# Substitutions in a minibinder against a PadR-domain protein

The target was the transcription regulator PadR N-terminal domain-containing protein.

Target sequence: MKIENTKAQMRKGVLEYCILSILRDEDAYVAEILDTLKDAKLLVVEGTIYPLLTRLKNAGLLSYRWEESTSGPPRKYYGLTETGKLFLKELSSTWDDLHNAVTKVTTKKTKQDE

Starting binder: SIDFSSMSEYELKVAVLPLLKEAAKAVMNGEMSKKEFYDYHEDLAKQIAYPYVAEHVYDRIYDELN

This is the structural model for those sequences.
């Protein structure tokens, strides 16, 4: 059994949720998305993030605009669409349910004080 | 002009780099408007099997310029 394949599967669904959550708070450049993920210890290489962002955009969850009012060449900013906001709300609820269920099953039985 | 249709992801990165670099320089020199650049970048992405390559390559050009 290859542990790296198992690790990749465990991370698979949460990466999209994290990206949508980052963009809920503020429109961002790709570099800023990568920095936020890196700071949280969810390292994502450039070769992974660009195809993923394209997939999320094609699904209608993200949009981008070109940066306005700057000197020099422009840069893309990503943001959540209205569909993306609704989808994120469902993902957030699903994550809470999943987290609670997994914690209940994987936590050793001890005493309950609450 | 350039036929991108059979290029691998690596070949596309090599092919689009000089095109996007020239376009970025043209914007900086005032020879191309920002709207013309947006349209150029969008049109380039539509012509390639891996549209995200145009964005990835351009972001690296942007970082080099800044």
């Amino acid at each position: 059994m290859k542990i790296e394949n198992t690790k990749a599967q465990m991370r698979k669904g949460v990466l999209e949720y994290c990206i949508l959550s980052i963009l809920r708070d503020e429109d961002a450049y790709v570099a800023e998305i990568l920095d936020t993920l890196k700071d949280a210890k969810l390292l994502v290489v450039e070769g992974t993030i660009y195809p993923l962002l394209t997939r999320l955009k094609n699904a209608g969850l993200l949009s981008y605009r070109w940066e306005e009012s700057t000197s020099g060449p422009p840069r893309k900013y990503y943001g959540l669409t209205e569909t993306g906001k609704l989808f994120l709300k469902e993902l957030s609820s699903t994550w809470d349910d999943l987290h609670n269920a997994v914690t209940k099953v994987t936590t050793k039985k001890t005493k309950q004080d609450e | 002009s350039i036929d991108f249709s059979s290029m691998s992801e690596y070949e596309l990165k090599v092919a689009v780099l000089p095109l996007l670099k020239e376009a970025a320089k043209a914007v900086m020199n005032g020879e191309m408007s920002k709207k013309e650049f947006y349209d150029y970048h969008e049109d380039l992405a539509k012509q390639i099997a891996y549209p995200y390559v145009a964005e990835h390559v351009y972001d690296r050009i942007y970082d080099e310029l800044n």

Every structure and binding outcome here was predicted, and none was measured.

## Round 1: p.Ala24Asn and p.His56Phe

In the prediction, p.Ala24Asn with p.His56Phe seemed to hurt binding. The binder's Ala24, in helix 1, had rested against target Pro73, while its His56, in helix 3, had touched target Tyr50 and hydrogen-bonded to target Glu46. Phenylalanine cannot make that bond, a possible cause, but the variant had no reliable pose to inspect. The starting design remained the running best.

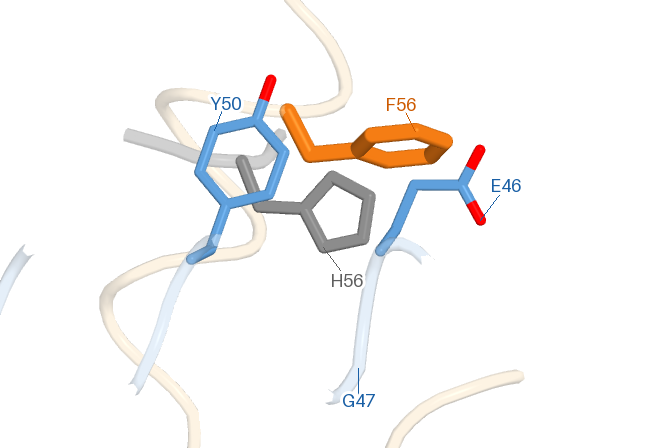
The p.His56Phe site, with the old side chain in gray, the new one in orange, and target Glu46, Gly47 and Tyr50 in blue. The close-ups each come from a single predicted structure, whose polar contacts are dashed; the description keeps to bonds found in a majority of the models.

## Round 2: p.Arg60Pro and p.Asp63Asn

With p.Arg60Pro and p.Asp63Asn, the modelled interaction lost much of its strength against the running best. Binder Arg60 had formed a salt bridge with target Glu46, whereas binder Asp63 had lacked a consistent partner. The variant could not be placed confidently, but proline removes the charge and may also have distorted helix 3.

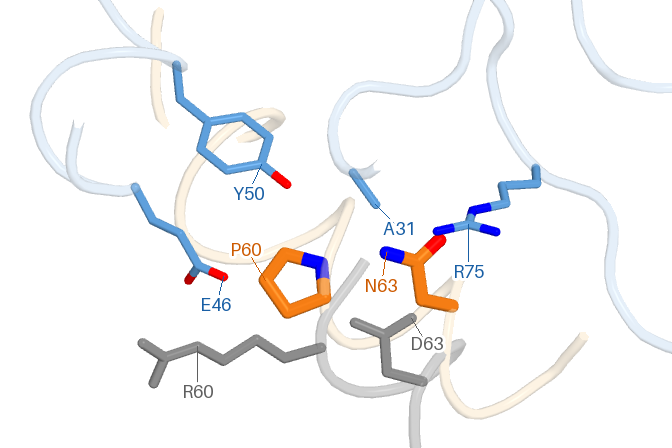
The p.Arg60Pro and p.Asp63Asn variant laid onto the earlier pose, with target Glu46, Tyr50 and Arg75.

## Round 3: p.Asp59Met and p.Tyr62Gln

Against the running best, p.Asp59Met and p.Tyr62Gln were predicted to make a far poorer binder. In binder helix 3, Asp59 had hydrogen-bonded to target Tyr50, and Tyr62 had lain against target Arg75. No dependable pose emerged; losing either the hydrogen-bond acceptor or the aromatic ring could have been responsible.

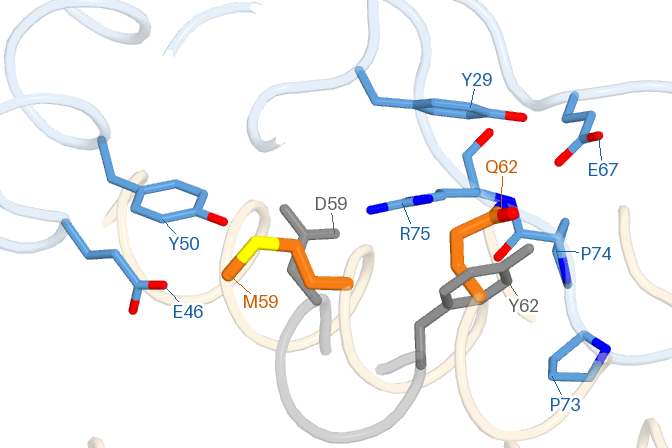
The p.Asp59Met and p.Tyr62Gln variant overlaid on the earlier pose, with target Tyr50 and Arg75.

## Round 4: p.Asp59Leu and p.Tyr62Asp

The substitutions p.Asp59Leu and p.Tyr62Asp appeared to hurt predicted binding badly. Leucine resembles aspartate in shape but cannot hydrogen-bond to target Tyr50. An aspartate at binder position 62 might in principle pair with target Arg75, yet the variant found no convincing placement.

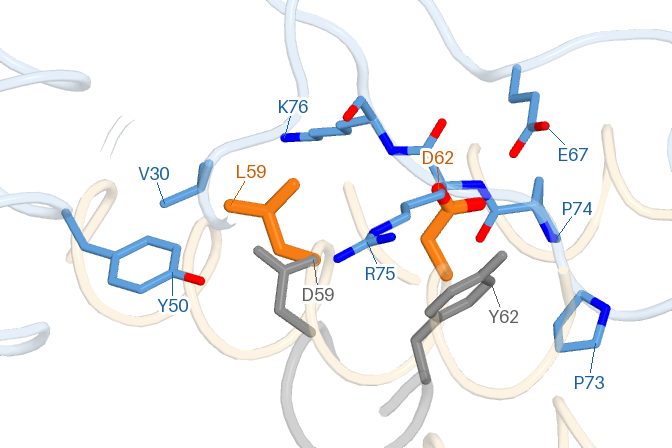
The p.Asp59Leu and p.Tyr62Asp variant superimposed on the earlier pose, with target Tyr50 and Arg75.

## Round 5: p.Tyr52Glu and p.Glu55Asp

The computed interaction of the p.Tyr52Glu and p.Glu55Asp variant gained strength over the running best. In binder helix 3, Glu52 kept the tyrosine's contacts with target Tyr50 and Pro51 but lost target Thr54. Binder Asp55 retained the salt bridge to target Lys76 and the packing against target Tyr50, while giving up a hydrogen bond to target Tyr78.

Although binder Tyr62 picked up target Pro73, the changes were mostly losses and did not explain the gain. Both substitutions were carried forward.

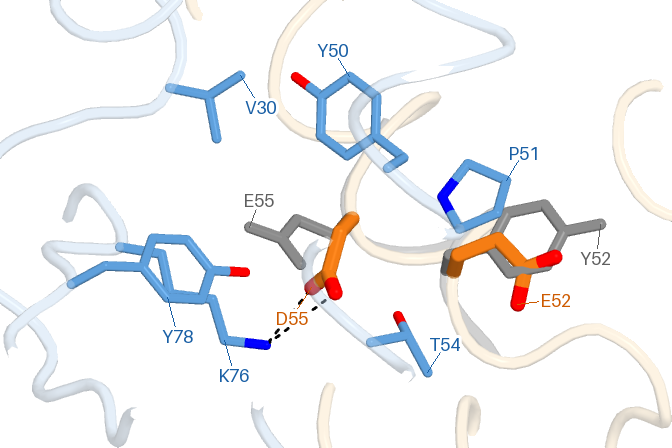
The p.Tyr52Glu and p.Glu55Asp sites, with target Tyr50, Pro51, Thr54, Lys76 and Tyr78.

## Round 6: p.Tyr38Lys and p.Tyr62Arg

Together, p.Tyr38Lys and p.Tyr62Arg were predicted to leave the binder much weaker than the running best. Binder Tyr38, in helix 2, had covered target Trp66 and Pro74 and hydrogen-bonded to target Glu68. Binder Tyr62 had met target Pro73 and Arg75. The new pose was uncertain, but flexible cations probably replaced those rings poorly, especially beside the target's positive Arg75.

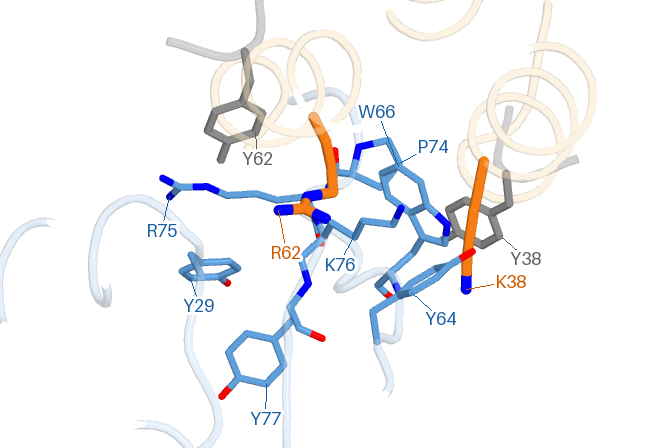
The p.Tyr38Lys and p.Tyr62Arg variant laid onto the earlier pose, with target Trp66, Pro74 and Arg75.

## Round 7: p.His56Phe, p.Tyr58Arg and p.Arg60Leu

Combining p.His56Phe, p.Tyr58Arg and p.Arg60Leu seemed to damage modelled binding severely. Binder His56 and Arg60 had both engaged target Glu46, and binder Tyr58 had leaned on target Trp66 while hydrogen-bonding to the backbone of target Pro74. Swapping the glutamate's polar partners for hydrophobic ones was plausibly costly, though no trustworthy pose was available to check.

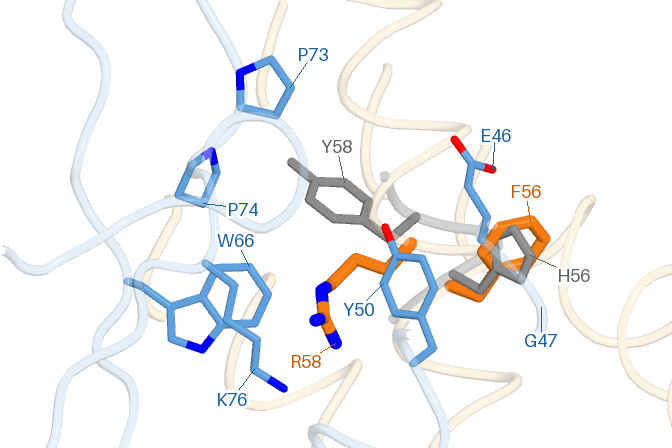
The p.His56Phe and p.Tyr58Arg sites overlaid on the earlier pose, with target Glu46, Tyr50, Trp66 and Pro74.

## Round 8: p.Lys34Ser and p.Tyr38Val

With p.Lys34Ser and p.Tyr38Val, the predicted interaction grew stronger than that of the running best. Binder Lys34 had touched target Glu68 and bonded to the backbone of target Ser69; serine instead hydrogen-bonded to that glutamate and met target Pro74. Of the tyrosine's partners, binder Val38 kept only target Trp66.

Nearby, binder Glu42 gained hydrogen bonds to target Tyr64 and Trp66, so the smaller side chains may have let helix 2 settle better against the target strand. This variant became the running best.

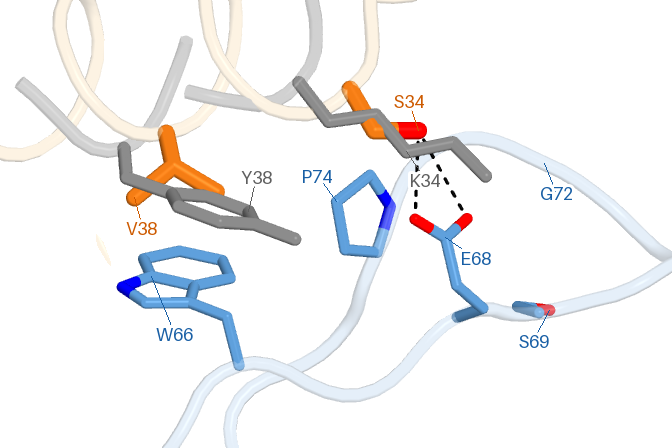
The p.Lys34Ser and p.Tyr38Val sites, with target Trp66, Glu68, Ser69 and Pro74.

## Round 9: p.Tyr10Asp, p.Tyr40Phe and p.Glu52Tyr

Against the running best, p.Tyr10Asp, p.Tyr40Phe and p.Glu52Tyr were predicted to give a better binder. Binder positions 10 and 40 made no persistent target contact before or after. The restored Tyr52 reached target Thr54 again, alongside target Tyr50 and Pro51. Broader coverage of that target helix was a plausible cause, though the other substitutions could have contributed. All three were kept.

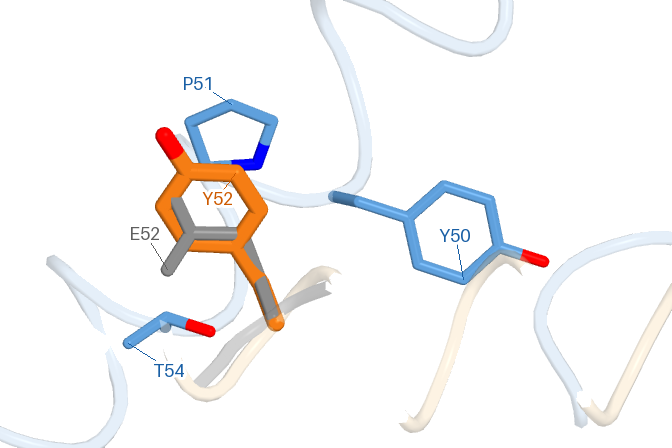
The p.Glu52Tyr site, with target Tyr50, Pro51 and Thr54.

## Round 10: p.Val38Tyr and p.Tyr62Glu

The pair p.Val38Tyr and p.Tyr62Glu looked very harmful to computed binding. Binder Val38 had sat against target Trp66 and binder Tyr62 against target Arg75, and the variant's placement was unresolved. Earlier designs had accommodated tyrosine at position 38, so suspicion fell more on the ring lost from position 62.

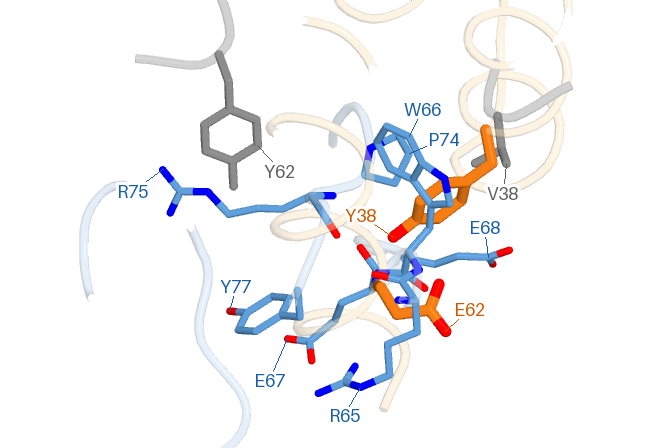
The p.Val38Tyr and p.Tyr62Glu variant superimposed on the earlier pose, with target Trp66, Pro74 and Arg75.

## Round 11: p.Tyr58Glu and p.Tyr62Asp

The modelled interaction of the p.Tyr58Glu and p.Tyr62Asp variant fell far below that of the running best. Between them, these binder tyrosines had contacted target Trp66, Pro73, Arg75 and the Pro74 backbone. No credible pose remained, perhaps because carboxylates offer little packing surface and added charge to an already acidic helix.

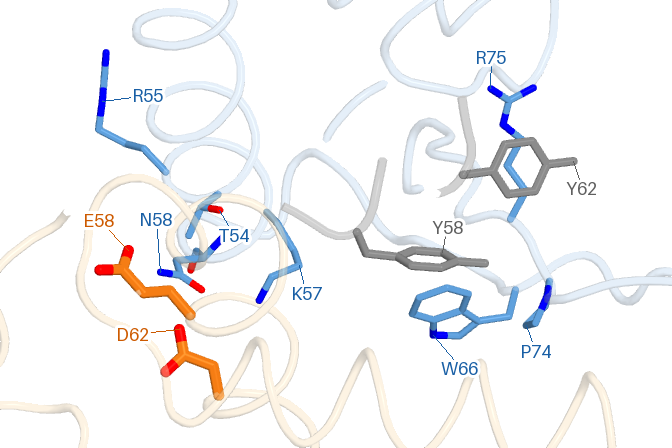
The p.Tyr58Glu and p.Tyr62Asp variant laid onto the earlier pose, with target Trp66, Pro74 and Arg75.

## Round 12: p.Lys35Asp and p.Arg60Gln

Relative to the running best, p.Lys35Asp and p.Arg60Gln were expected to yield a poorer binder. Binder Lys35 had only grazed target Glu68, and aspartate put a like charge beside it. Binder Gln60 merely brushed target Glu46, where arginine had made a salt bridge. The bridge between binder Asp63 and target Arg75 also disappeared, so poorer charge matching was the likely explanation.

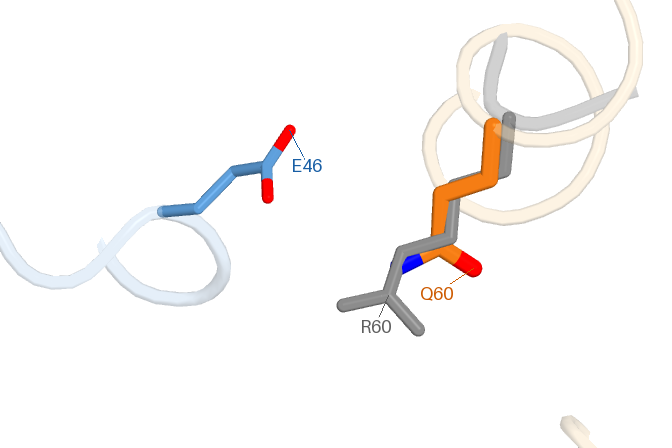
The p.Arg60Gln site, with target Glu46.

## Round 13: p.Lys35His and p.Asp63Pro

Introducing p.Lys35His and p.Asp63Pro seemed to make little difference to predicted binding. Neither new residue held a target contact, and the salt bridge to target Arg75 was lost. That bridge may have been dispensable, or offset by new packing such as binder Val38 against target Pro74. Proline may also disturb little so near the chain's end. The running best stayed unchanged.

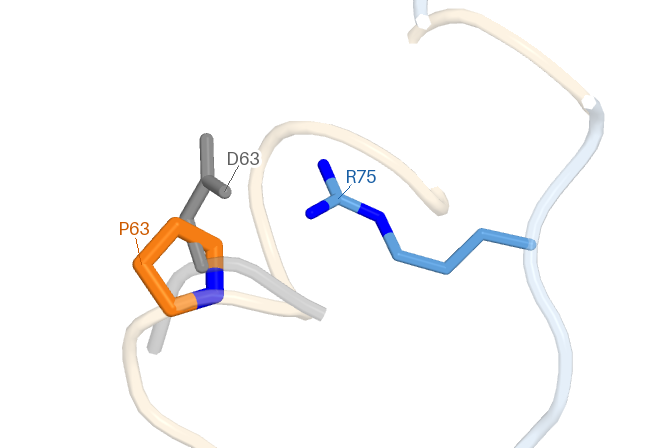
The p.Asp63Pro site, with target Arg75.

## Round 14: p.Tyr52Leu and p.Asp59Glu

With p.Tyr52Leu and p.Asp59Glu, the computed interaction weakened sharply against the running best. Binder Leu52 touched the same target residues as the tyrosine had. Binder Glu59, however, left target Tyr50 for a salt bridge with target Arg75. This suggested that aspartate's short reach mattered beyond its charge, although losing the ring at binder position 52 may also have hurt.

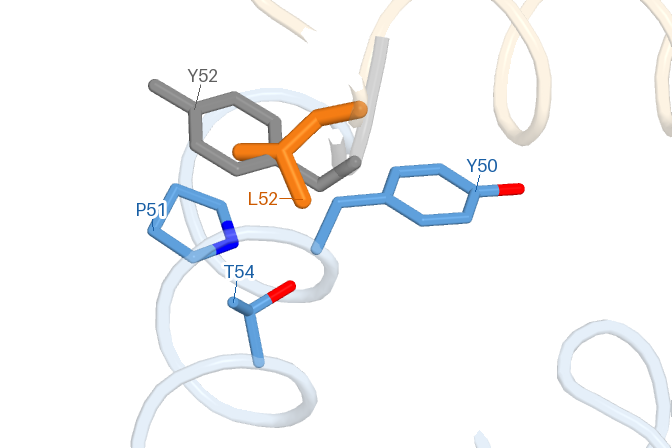
The p.Tyr52Leu site, with target Tyr50, Pro51 and Thr54.

## Round 15: p.Val27Leu and p.Tyr52Phe

The substitutions p.Val27Leu and p.Tyr52Phe were predicted to leave a poorer binder than the running best. In binder helix 1, Leu27 kept target Pro73 and added target Pro74, while binder Phe52 retained the tyrosine's partners. Elsewhere, binder Phe37 lost target Trp66 and binder Tyr58 lost target Pro73. The larger leucine may have displaced its neighbours, but its effect could not be separated from that of the missing hydroxyl.

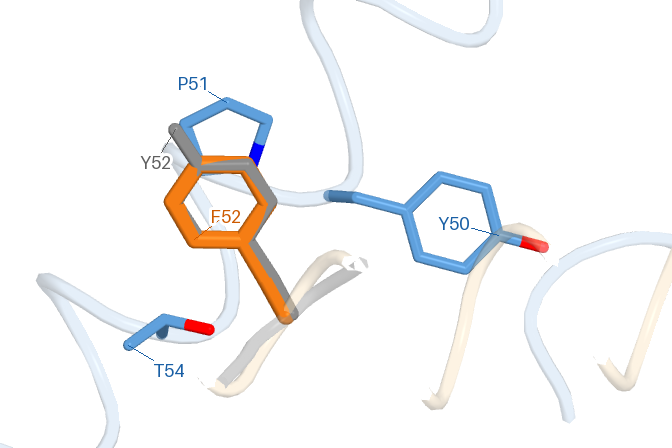
The p.Tyr52Phe site, with target Tyr50, Pro51 and Thr54.

## Round 16: p.Phe37Ser, p.Val38Ile and p.Asp59Ile

In the model, p.Phe37Ser, p.Val38Ile and p.Asp59Ile seemed to hurt binding greatly. Binder Ser37 lost the phenylalanine's contact with target Trp66, while binder Ile38 added target Pro74. Binder Ile59 still touched target Tyr50 but could not hydrogen-bond to it, and the binder's links from His56 to target Glu46 and from Asp63 to target Arg75 vanished. These losses apparently outweighed new contacts made by binder Tyr62.

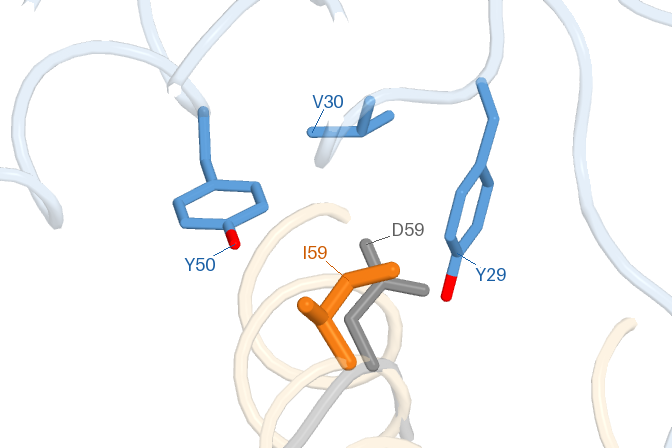
The p.Asp59Ile site, with target Tyr29, Val30 and Tyr50.

## What the predictions favored

The best design overall came from round 9 and was predicted to bind far better than the start. It carried p.Tyr10Asp, p.Lys34Ser, p.Tyr38Val, p.Tyr40Phe and p.Glu55Asp.

Final binder: SIDFSSMSEDELKVAVLPLLKEAAKAVMNGEMSSKEFVDFHEDLAKQIAYPYVADHVYDRIYDELN

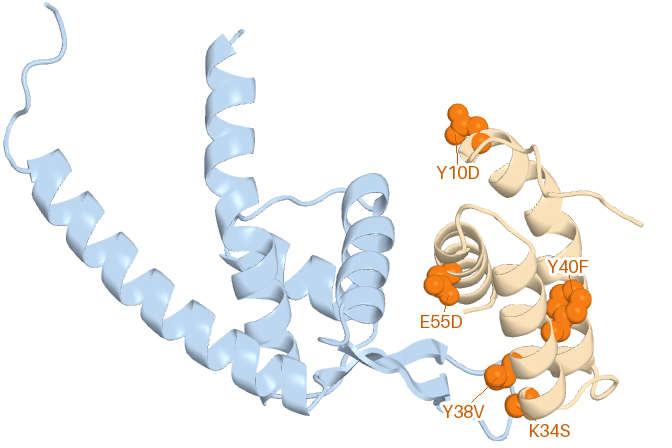
The whole final complex, with the target in pale blue, the binder in pale orange, and side chains differing from the start as orange spheres.

Because substitutions always came in groups, preferences at single positions were inferences. On binder helix 3, the predictions favored tyrosines: Tyr52 on the target helix around Pro51, Tyr58 by target Trp66 and Pro74, and Tyr62 against target Arg75. Among those rings they favored well-matched polar groups, with the binder's Asp55 meeting target Lys76, its Asp59 bonding to target Tyr50, and its His56 and Arg60 sharing target Glu46.

On binder helix 2, they favored compact Ser34 and Val38 alongside aromatic Phe37 and His41, covering target Trp66 and Pro74, with binder Glu42 bonding to target Tyr64 and Trp66. The binder's hydrophobic Val27 and Met28 completed the interface at target Pro73.

The predictions disfavored variants that traded interface rings for charged or small side chains, replaced binder Asp59 with something longer or hydrophobic, stripped target Glu46 of its partners, or set an acid beside target Glu68.